Interviewer: The target is mitochondrial tetratricopeptide repeat protein 19.

Target sequence: MKYNLSIMKDEPEEAELILHDALRLAYQTDNKKAITYTYDLMANLAFIRGQLENAEQLFKATMSYLLGAGMKQEDNAIIEISLKLASIYATQNRQEFALAGYEFCISTLEEKIEREKELGEDVMSVEEKANTHLLLGMCLDACARYLLFSKQPSQAQRMYEKALQISEEIQGERHPQTIVLMSDLATTLDAQGHFDEAYVYMQRASDLARQINHPELHMVLSNLAAILIHRERYTQAKEIYQEALKQAELKRDEVSIQHIREELAELLRKRSLT

Starting binder: MTPEELFEQLIRLLASFSGDDDDDVEKIIRELRAEFEEADDDDDIEEVVLSVYFLLIWFGALLRRRRRRR

In silico complex, binder last:
Amino acid sequence: MKYNLSIMKDEPEEAELILHDALRLAYQTDNKKAITYTYDLMANLAFIRGQLENAEQLFKATMSYLLGAGMKQEDNAIIEISLKLASIYATQNRQEFALAGYEFCISTLEEKIEREKELGEDVMSVEEKANTHLLLGMCLDACARYLLFSKQPSQAQRMYEKALQISEEIQGERHPQTIVLMSDLATTLDAQGHFDEAYVYMQRASDLARQINHPELHMVLSNLAAILIHRERYTQAKEIYQEALKQAELKRDEVSIQHIREELAELLRKRSLT
Amino acid sequence: MTPEELFEQLIRLLASFSGDDDDDVEKIIRELRAEFEEADDDDDIEEVVLSVYFLLIWFGALLRRRRRRR
């Protein structure tokens, strides 16, 4: 019996009941793979529904079960659960808990990557090695986002730089994830007052986002306009906000439309632009 | 061993991972003690003990890596 996340989003209460029954059955038959799979689905369902305390309990239960069944602390499954727990702690504003989890994930993956360098492709495929690197990129991205929220932008910058390097090497510079990381790095530089360097990264991100018609093009453009304001390029910022607004309307992103309208109106009023 | 005794043993071990003037571990322990005192039933107590156990895993790995660089 298989359930996917799109069914869980449409009928979450029914999905929860089915998963509890599936877990009971999996335990009755001592089916370890079914138990693990069911716990993972239950935890992700709780997370999608915003039930962070329930998701935390389920992720803890999953990790306890896997470790008790003999899984090693450095297995990607344990690291992925630790990343989810660290992110829950971050959402709860439990900084020390969150950073301990992020640092565990990052350092464990860095050690794994060092060991995997010595393995030939006949022992470990290029795809498997790439998966370890991409997981490290995910952990760096999550940690950097939290550090920026926590007003530690220089540390966030270093982590975004590493995450961007990984995404460029594995996925390419035109990949949607790579473009988002460029934008996030630029925003981090802008928060530190490094406006010229922020502009270089954000202009590149904007150019690439236009080329691929990135689903978040309007957000990248809005960030570019904000940087242009800091560089006192007000006419250019106006033009970019107007483009960003058009793109947000095409995507029907009501939150972004409202934000861009407010920023554009403030710019026009404050600088007497037409 | 009682859940209280297990909790205190795990907390003492977690405290031993604290470096000189390491404020982060002390803040974590303070929050874990507050959660343990607020626990209403055995399931809540077990949840807090699991939190301490997983933090020991995280900090244990980090401490081992710092020692290897020497």

Designer: All structures and outcomes here are computed predictions, with no binding measured.

Interviewer: What do Glu47Leu and Ala61His do to the binder?

Designer: Predicted affinity is much lower, so the start remains the running best. Leu47 cannot keep glutamate's salt bridge to target Lys60. His61 adds hydrogen bonds to target Ser107 and Thr108, but binder Arg65 loses Thr108. Either substitution could be responsible.

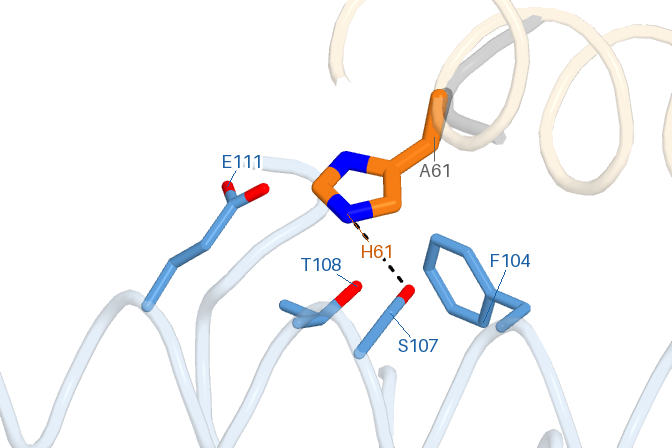
Ala61His near target Phe104, Ser107 and Thr108, with the old side chain gray, the new one orange and target residues blue. Only one of the repeated predictions is pictured each time, with dashes for its possible hydrogen bonds; some don't hold up in repeat predictions, and the text doesn't count them.

Interviewer: What about Asp24Glu?

Designer: It is expected to reduce affinity and is dropped. Both side chains touch target Glu96, also an acid. Aspartate's close approach of like charges actually disappears, so the contacts don't explain the loss.

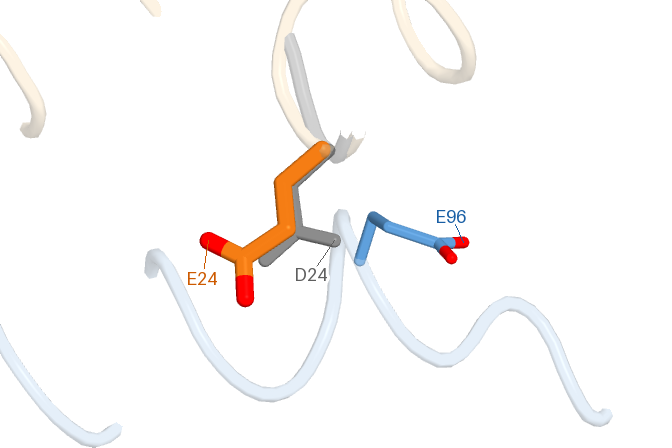
Asp24Glu beside target Glu96.

Interviewer: And Tyr53Gln?

Designer: Predicted affinity is higher, making this the running best. Tyrosine had no stable target contact, whereas glutamine's amide hydrogen-bonds to target Ser64. Nearby, binder Leu50 reaches target Lys60, and binder Phe54 leaves target Ser64 for Leu85 and Tyr89. Binder Glu47 loses its salt bridge, but the helix may sit better overall.

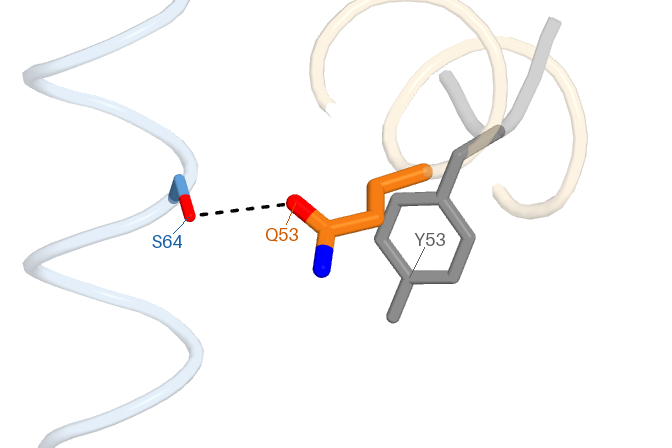
Tyr53Gln beside target Ser64.

Interviewer: How does Leu55Ile fare?

Designer: It is expected to reduce affinity sharply, so leucine stays. Both isomers touch target Phe97, but binder Gln53 loses its hydrogen bond and binder Ile57 loses target Leu67. Isoleucine branches closer to the backbone, which may nudge the helix out of place.

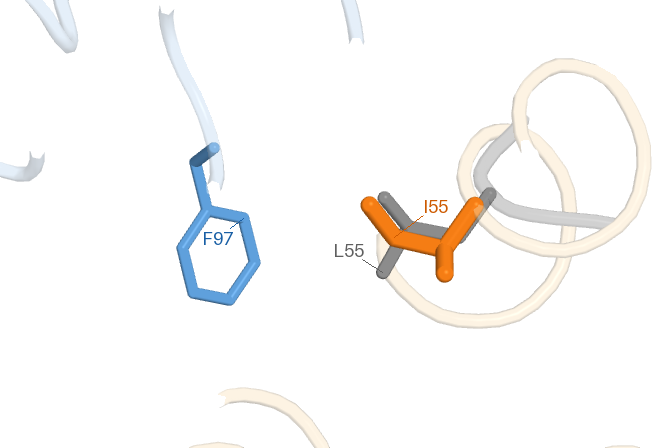
Leu55Ile beside target Phe97.

Interviewer: Take Ile28Val together with Ile57Leu.

Designer: Predicted affinity is lower, and the pair is discarded. Val28 keeps isoleucine's contacts with target Glu96 and Phe97. Leu57 still meets target Gln73 and Phe104 but loses Leu67, making it the likelier cause.

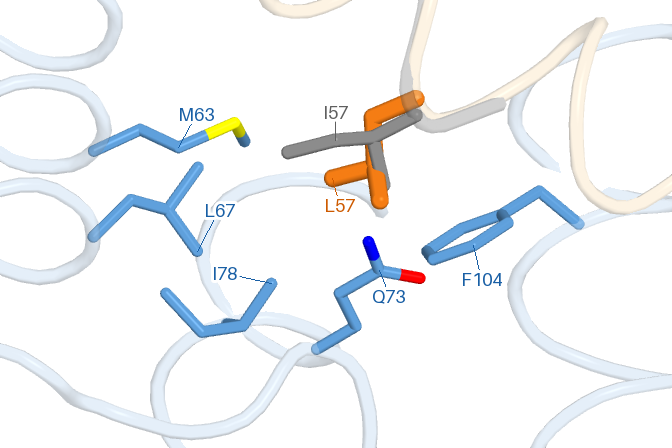
Ile57Leu among target Leu67, Gln73 and Phe104.

Interviewer: What happens with Lys27Tyr and Ile57Gln?

Designer: Predicted affinity is far lower, so neither is kept. Tyr27 touches target Glu96 but lacks the charge for lysine's salt bridge. Gln57 hydrogen-bonds to target Gln73 while giving up hydrophobic contact with Phe104. Binder Glu31 and Gln53 also lose polar links, and the blame can't be divided.

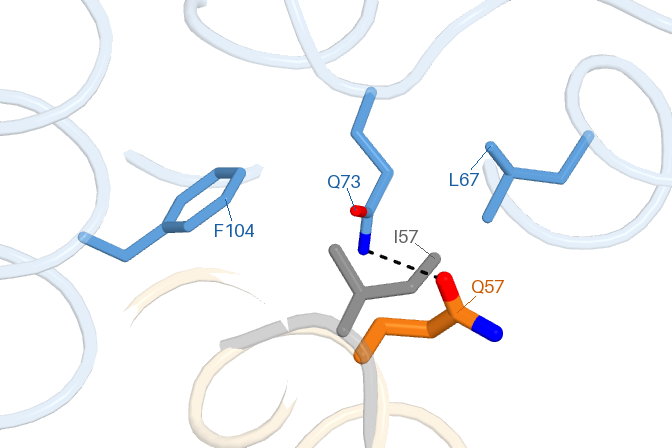
Ile57Gln among target Leu67, Gln73 and Phe104.

Interviewer: And Asp24Ser with Glu47Asp?

Designer: Together they are expected to enhance affinity, and this becomes the running best. Ser24 removes a negative charge beside target Glu96, which it only grazes. Glu47 hardly reached target Gln57 and Lys60, while the shorter Asp47 forms a salt bridge with Lys60. Either or both could help.

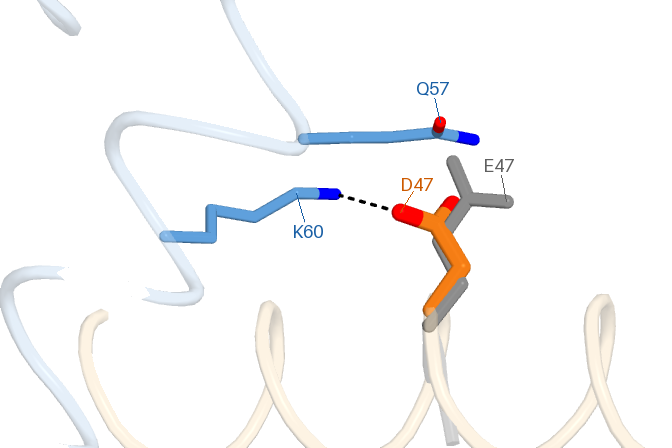
Glu47Asp near target Gln57 and Lys60.

Interviewer: What comes of Lys27Arg and Gln53Trp?

Designer: Predicted affinity is much lower, so the running best stands. Arg27 preserves the salt bridge to target Glu96. Gln53 by now only brushes target Ser64, and Trp53 finds no stable partner. The binder's Leu50 and Phe54 lose the contacts that arrived with glutamine, which casts suspicion on tryptophan.

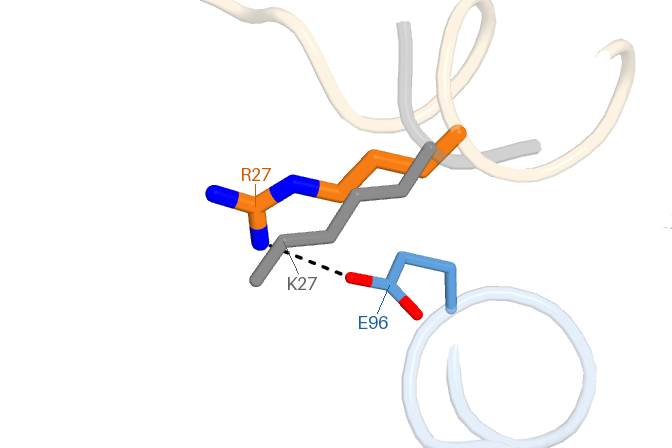
Lys27Arg beside target Glu96.

Interviewer: How about Ile57Phe alone?

Designer: That is expected to reduce affinity, so isoleucine remains. The ring keeps target Leu67, Gln73 and Phe104 and adds Ile78. Contacts alone don't explain the loss; perhaps isoleucine's shape suits this patch better.

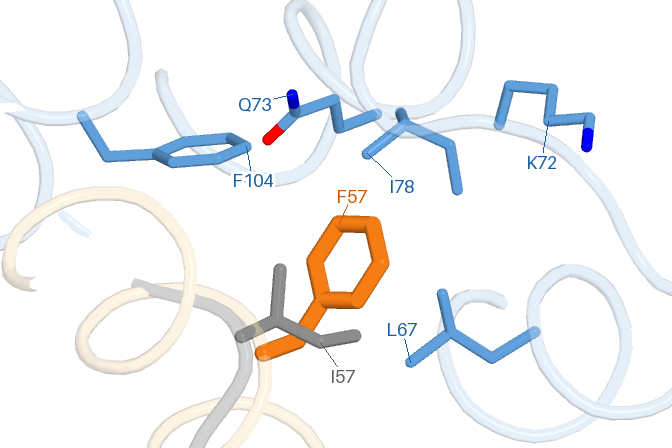
Ile57Phe among target Leu67, Gln73, Ile78 and Phe104.

Interviewer: Consider Gln53Ile with Arg64Leu.

Designer: Predicted affinity is far lower, and both are dropped. Neither new side chain holds onto the target. Leu64 forfeits arginine's hydrogen bond to target Gln73, while Ile53 loses the light touch on target Ser64. The binder's Leu50 and Phe54 shift as they did with Trp53, so both substitutions are suspect.

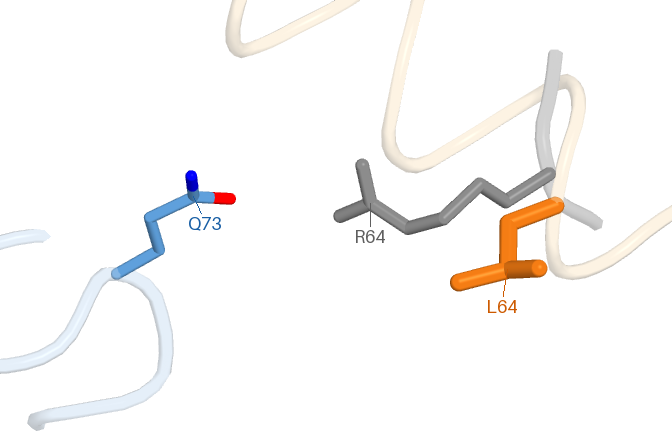
Arg64Leu beside target Gln73.

Interviewer: What does Phe54Val do?

Designer: It is expected to enhance affinity and joins the running best. Valine keeps target Lys60 and Leu85 but gives up Met63 and Tyr89. Meanwhile, binder Asp47 gains target Gln57 and a backbone hydrogen bond with Lys60, and binder Leu50 reaches target Ala61. The smaller side chain probably lets the helix settle closer.

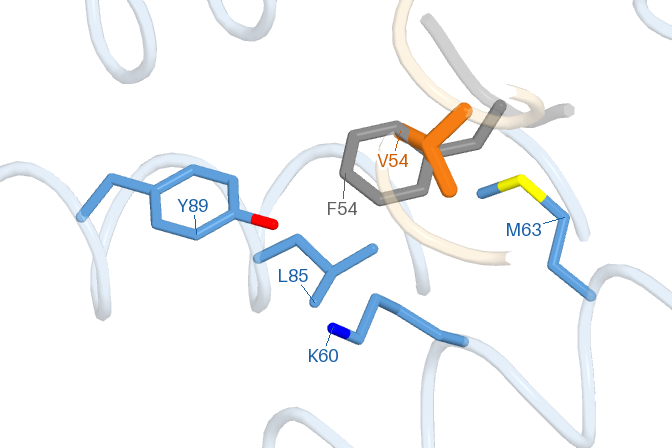
Phe54Val among target Lys60, Met63, Leu85 and Tyr89.

Interviewer: And Glu31Phe plus Ala61Leu?

Designer: Predicted affinity is about the same, so neither is adopted. Phe31 keeps target Phe97 and trades a salt bridge with Arg94 for close contact, also removing a like charge near Glu96. Leu61 keeps target Phe104 and adds Thr108, but binder Leu50 and Val54 lose some packing. Gains and losses may cancel.

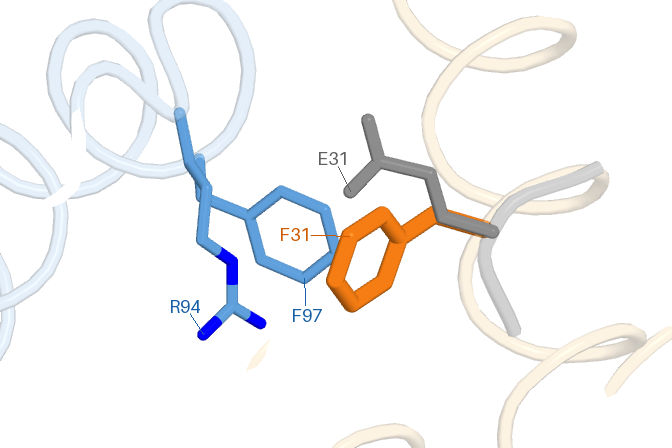
Glu31Phe near target Arg94 and Phe97.

Interviewer: What about Ile28Val with Arg65Ala?

Designer: Predicted affinity is higher, and both enter the running best. Val28 again keeps target Glu96 and Phe97. Ala65 surrenders arginine's hydrogen bonds to target Ser107 and Thr108 and its salt bridge to Glu111, yet binder Leu62 now reaches target Phe104. Removing bulk may improve hydrophobic packing, though neither substitution is tested alone.

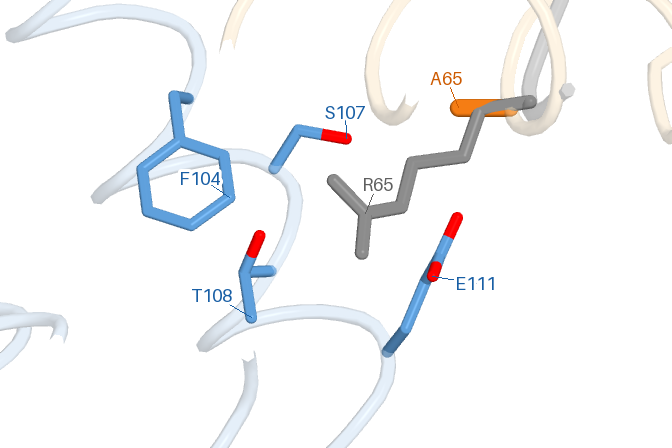
Arg65Ala near target Phe104, Ser107, Thr108 and Glu111.

Interviewer: Suppose Val28Ile comes with Gln53Arg.

Designer: Predicted affinity is essentially unchanged, and the running best stays. Ile28 touches the same target residues as valine. Arg53 has no lasting contact, and binder Val54 loses target Lys60. Glutamine's faint touch on target Ser64 therefore seems dispensable here.

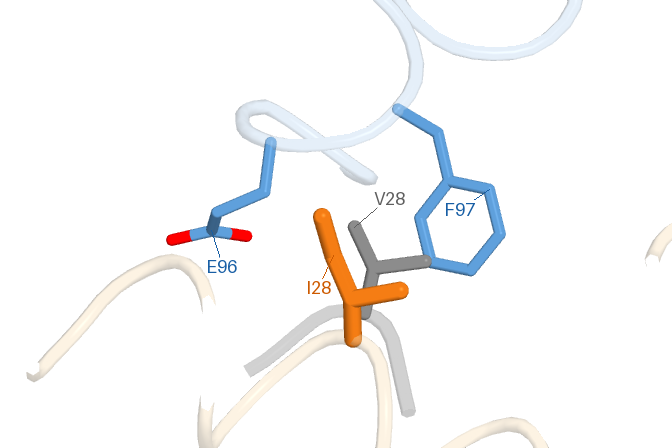
Val28Ile beside target Glu96 and Phe97.

Interviewer: How do Val28Asp and Asp47Asn fare?

Designer: They are expected to reduce affinity greatly and are discarded. The binder's placement becomes too uncertain to read new contacts. Plausibly, an acid at 28 suits neither target Glu96 nor hydrophobic Phe97, and neutral Asn47 cannot keep the salt bridge to target Lys60.

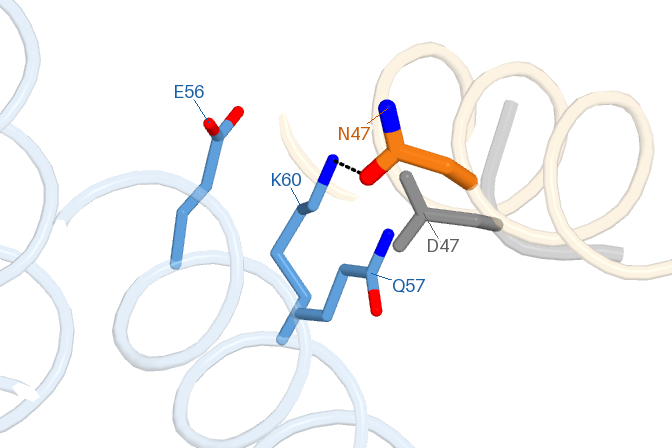
Asp47Asn near target Glu56, Gln57 and Lys60.

Interviewer: And Glu35Asp with Leu50Met?

Designer: Predicted affinity holds about level, so neither is carried forward. Asp35 retains the salt bridge to target Arg94, and Met50 lies against target Lys60 and Ala61, as leucine did. Binder Ser24 gains a hydrogen bond to target Glu96, with no evident benefit.

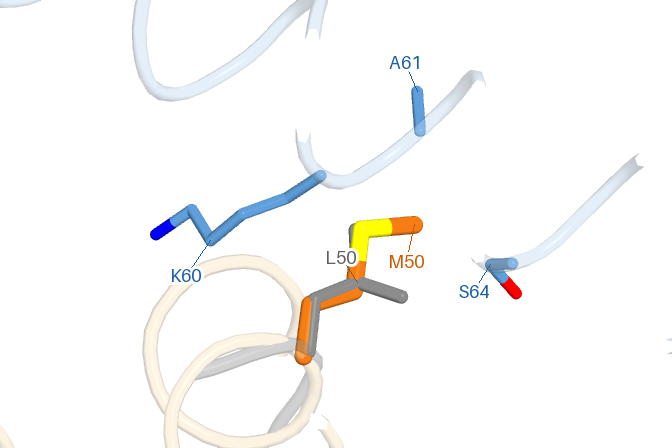
Leu50Met near target Lys60, Ala61 and Ser64.

Interviewer: Which design is best overall?

Designer: The one carrying Asp24Ser, Ile28Val, Glu47Asp, Tyr53Gln, Phe54Val and Arg65Ala. Its predicted affinity is far higher than the start's, and its interface is modelled with confidence.

Final binder: MTPEELFEQLIRLLASFSGDDDDSVEKVIRELRAEFEEADDDDDIEDVVLSVQVLLIWFGALLRARRRRR

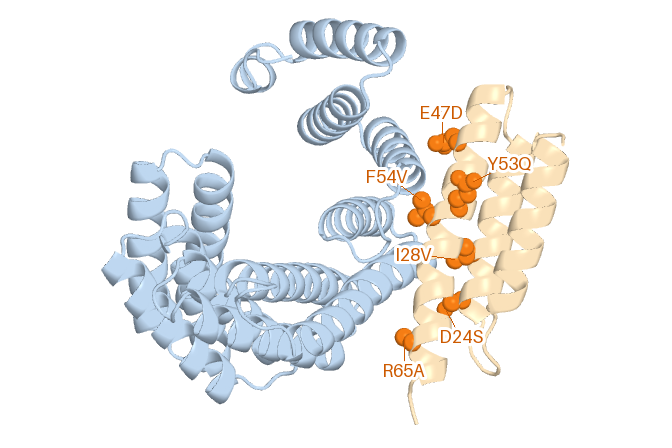
The final complex, with the target pale blue, the binder pale orange and side chains that differ from the start as orange spheres.

Interviewer: What does this target want from a binder?

Designer: The predictions favor a closely fitted hydrophobic center on the binder's third helix. Trp58, never varied, lies among target Leu85, Tyr89, Ala100 and Phe104 and hydrogen-bonds to Ser82. Around it, the binder does best with small Val54, Leu55 against target Phe97, and Ile57 against target Leu67 and Phe104. Binder Val28 and Leu32, from the second helix, also cover Phe97.

At the edges, the favored design pairs opposite charges: binder Lys27 with target Glu96, binder Glu31 and Glu35 with target Arg94, binder Asp47 with target Lys60, and binder Arg68 with target Glu111. It also has serine at 24, glutamine at 53 and alanine at 65, while Arg64 hydrogen-bonds to target Gln73.

The predictions disfavor isoleucine at 55, phenylalanine at 54 or 57, and glutamate at 24. Less certainly, since they come in pairs, they argue against an acid at 28, large hydrophobic residues at 53, and losing the charge at 27, 47 or 64. Extra contacts do not reliably raise predicted affinity, and smaller side chains sometimes seem to let their neighbors fit better.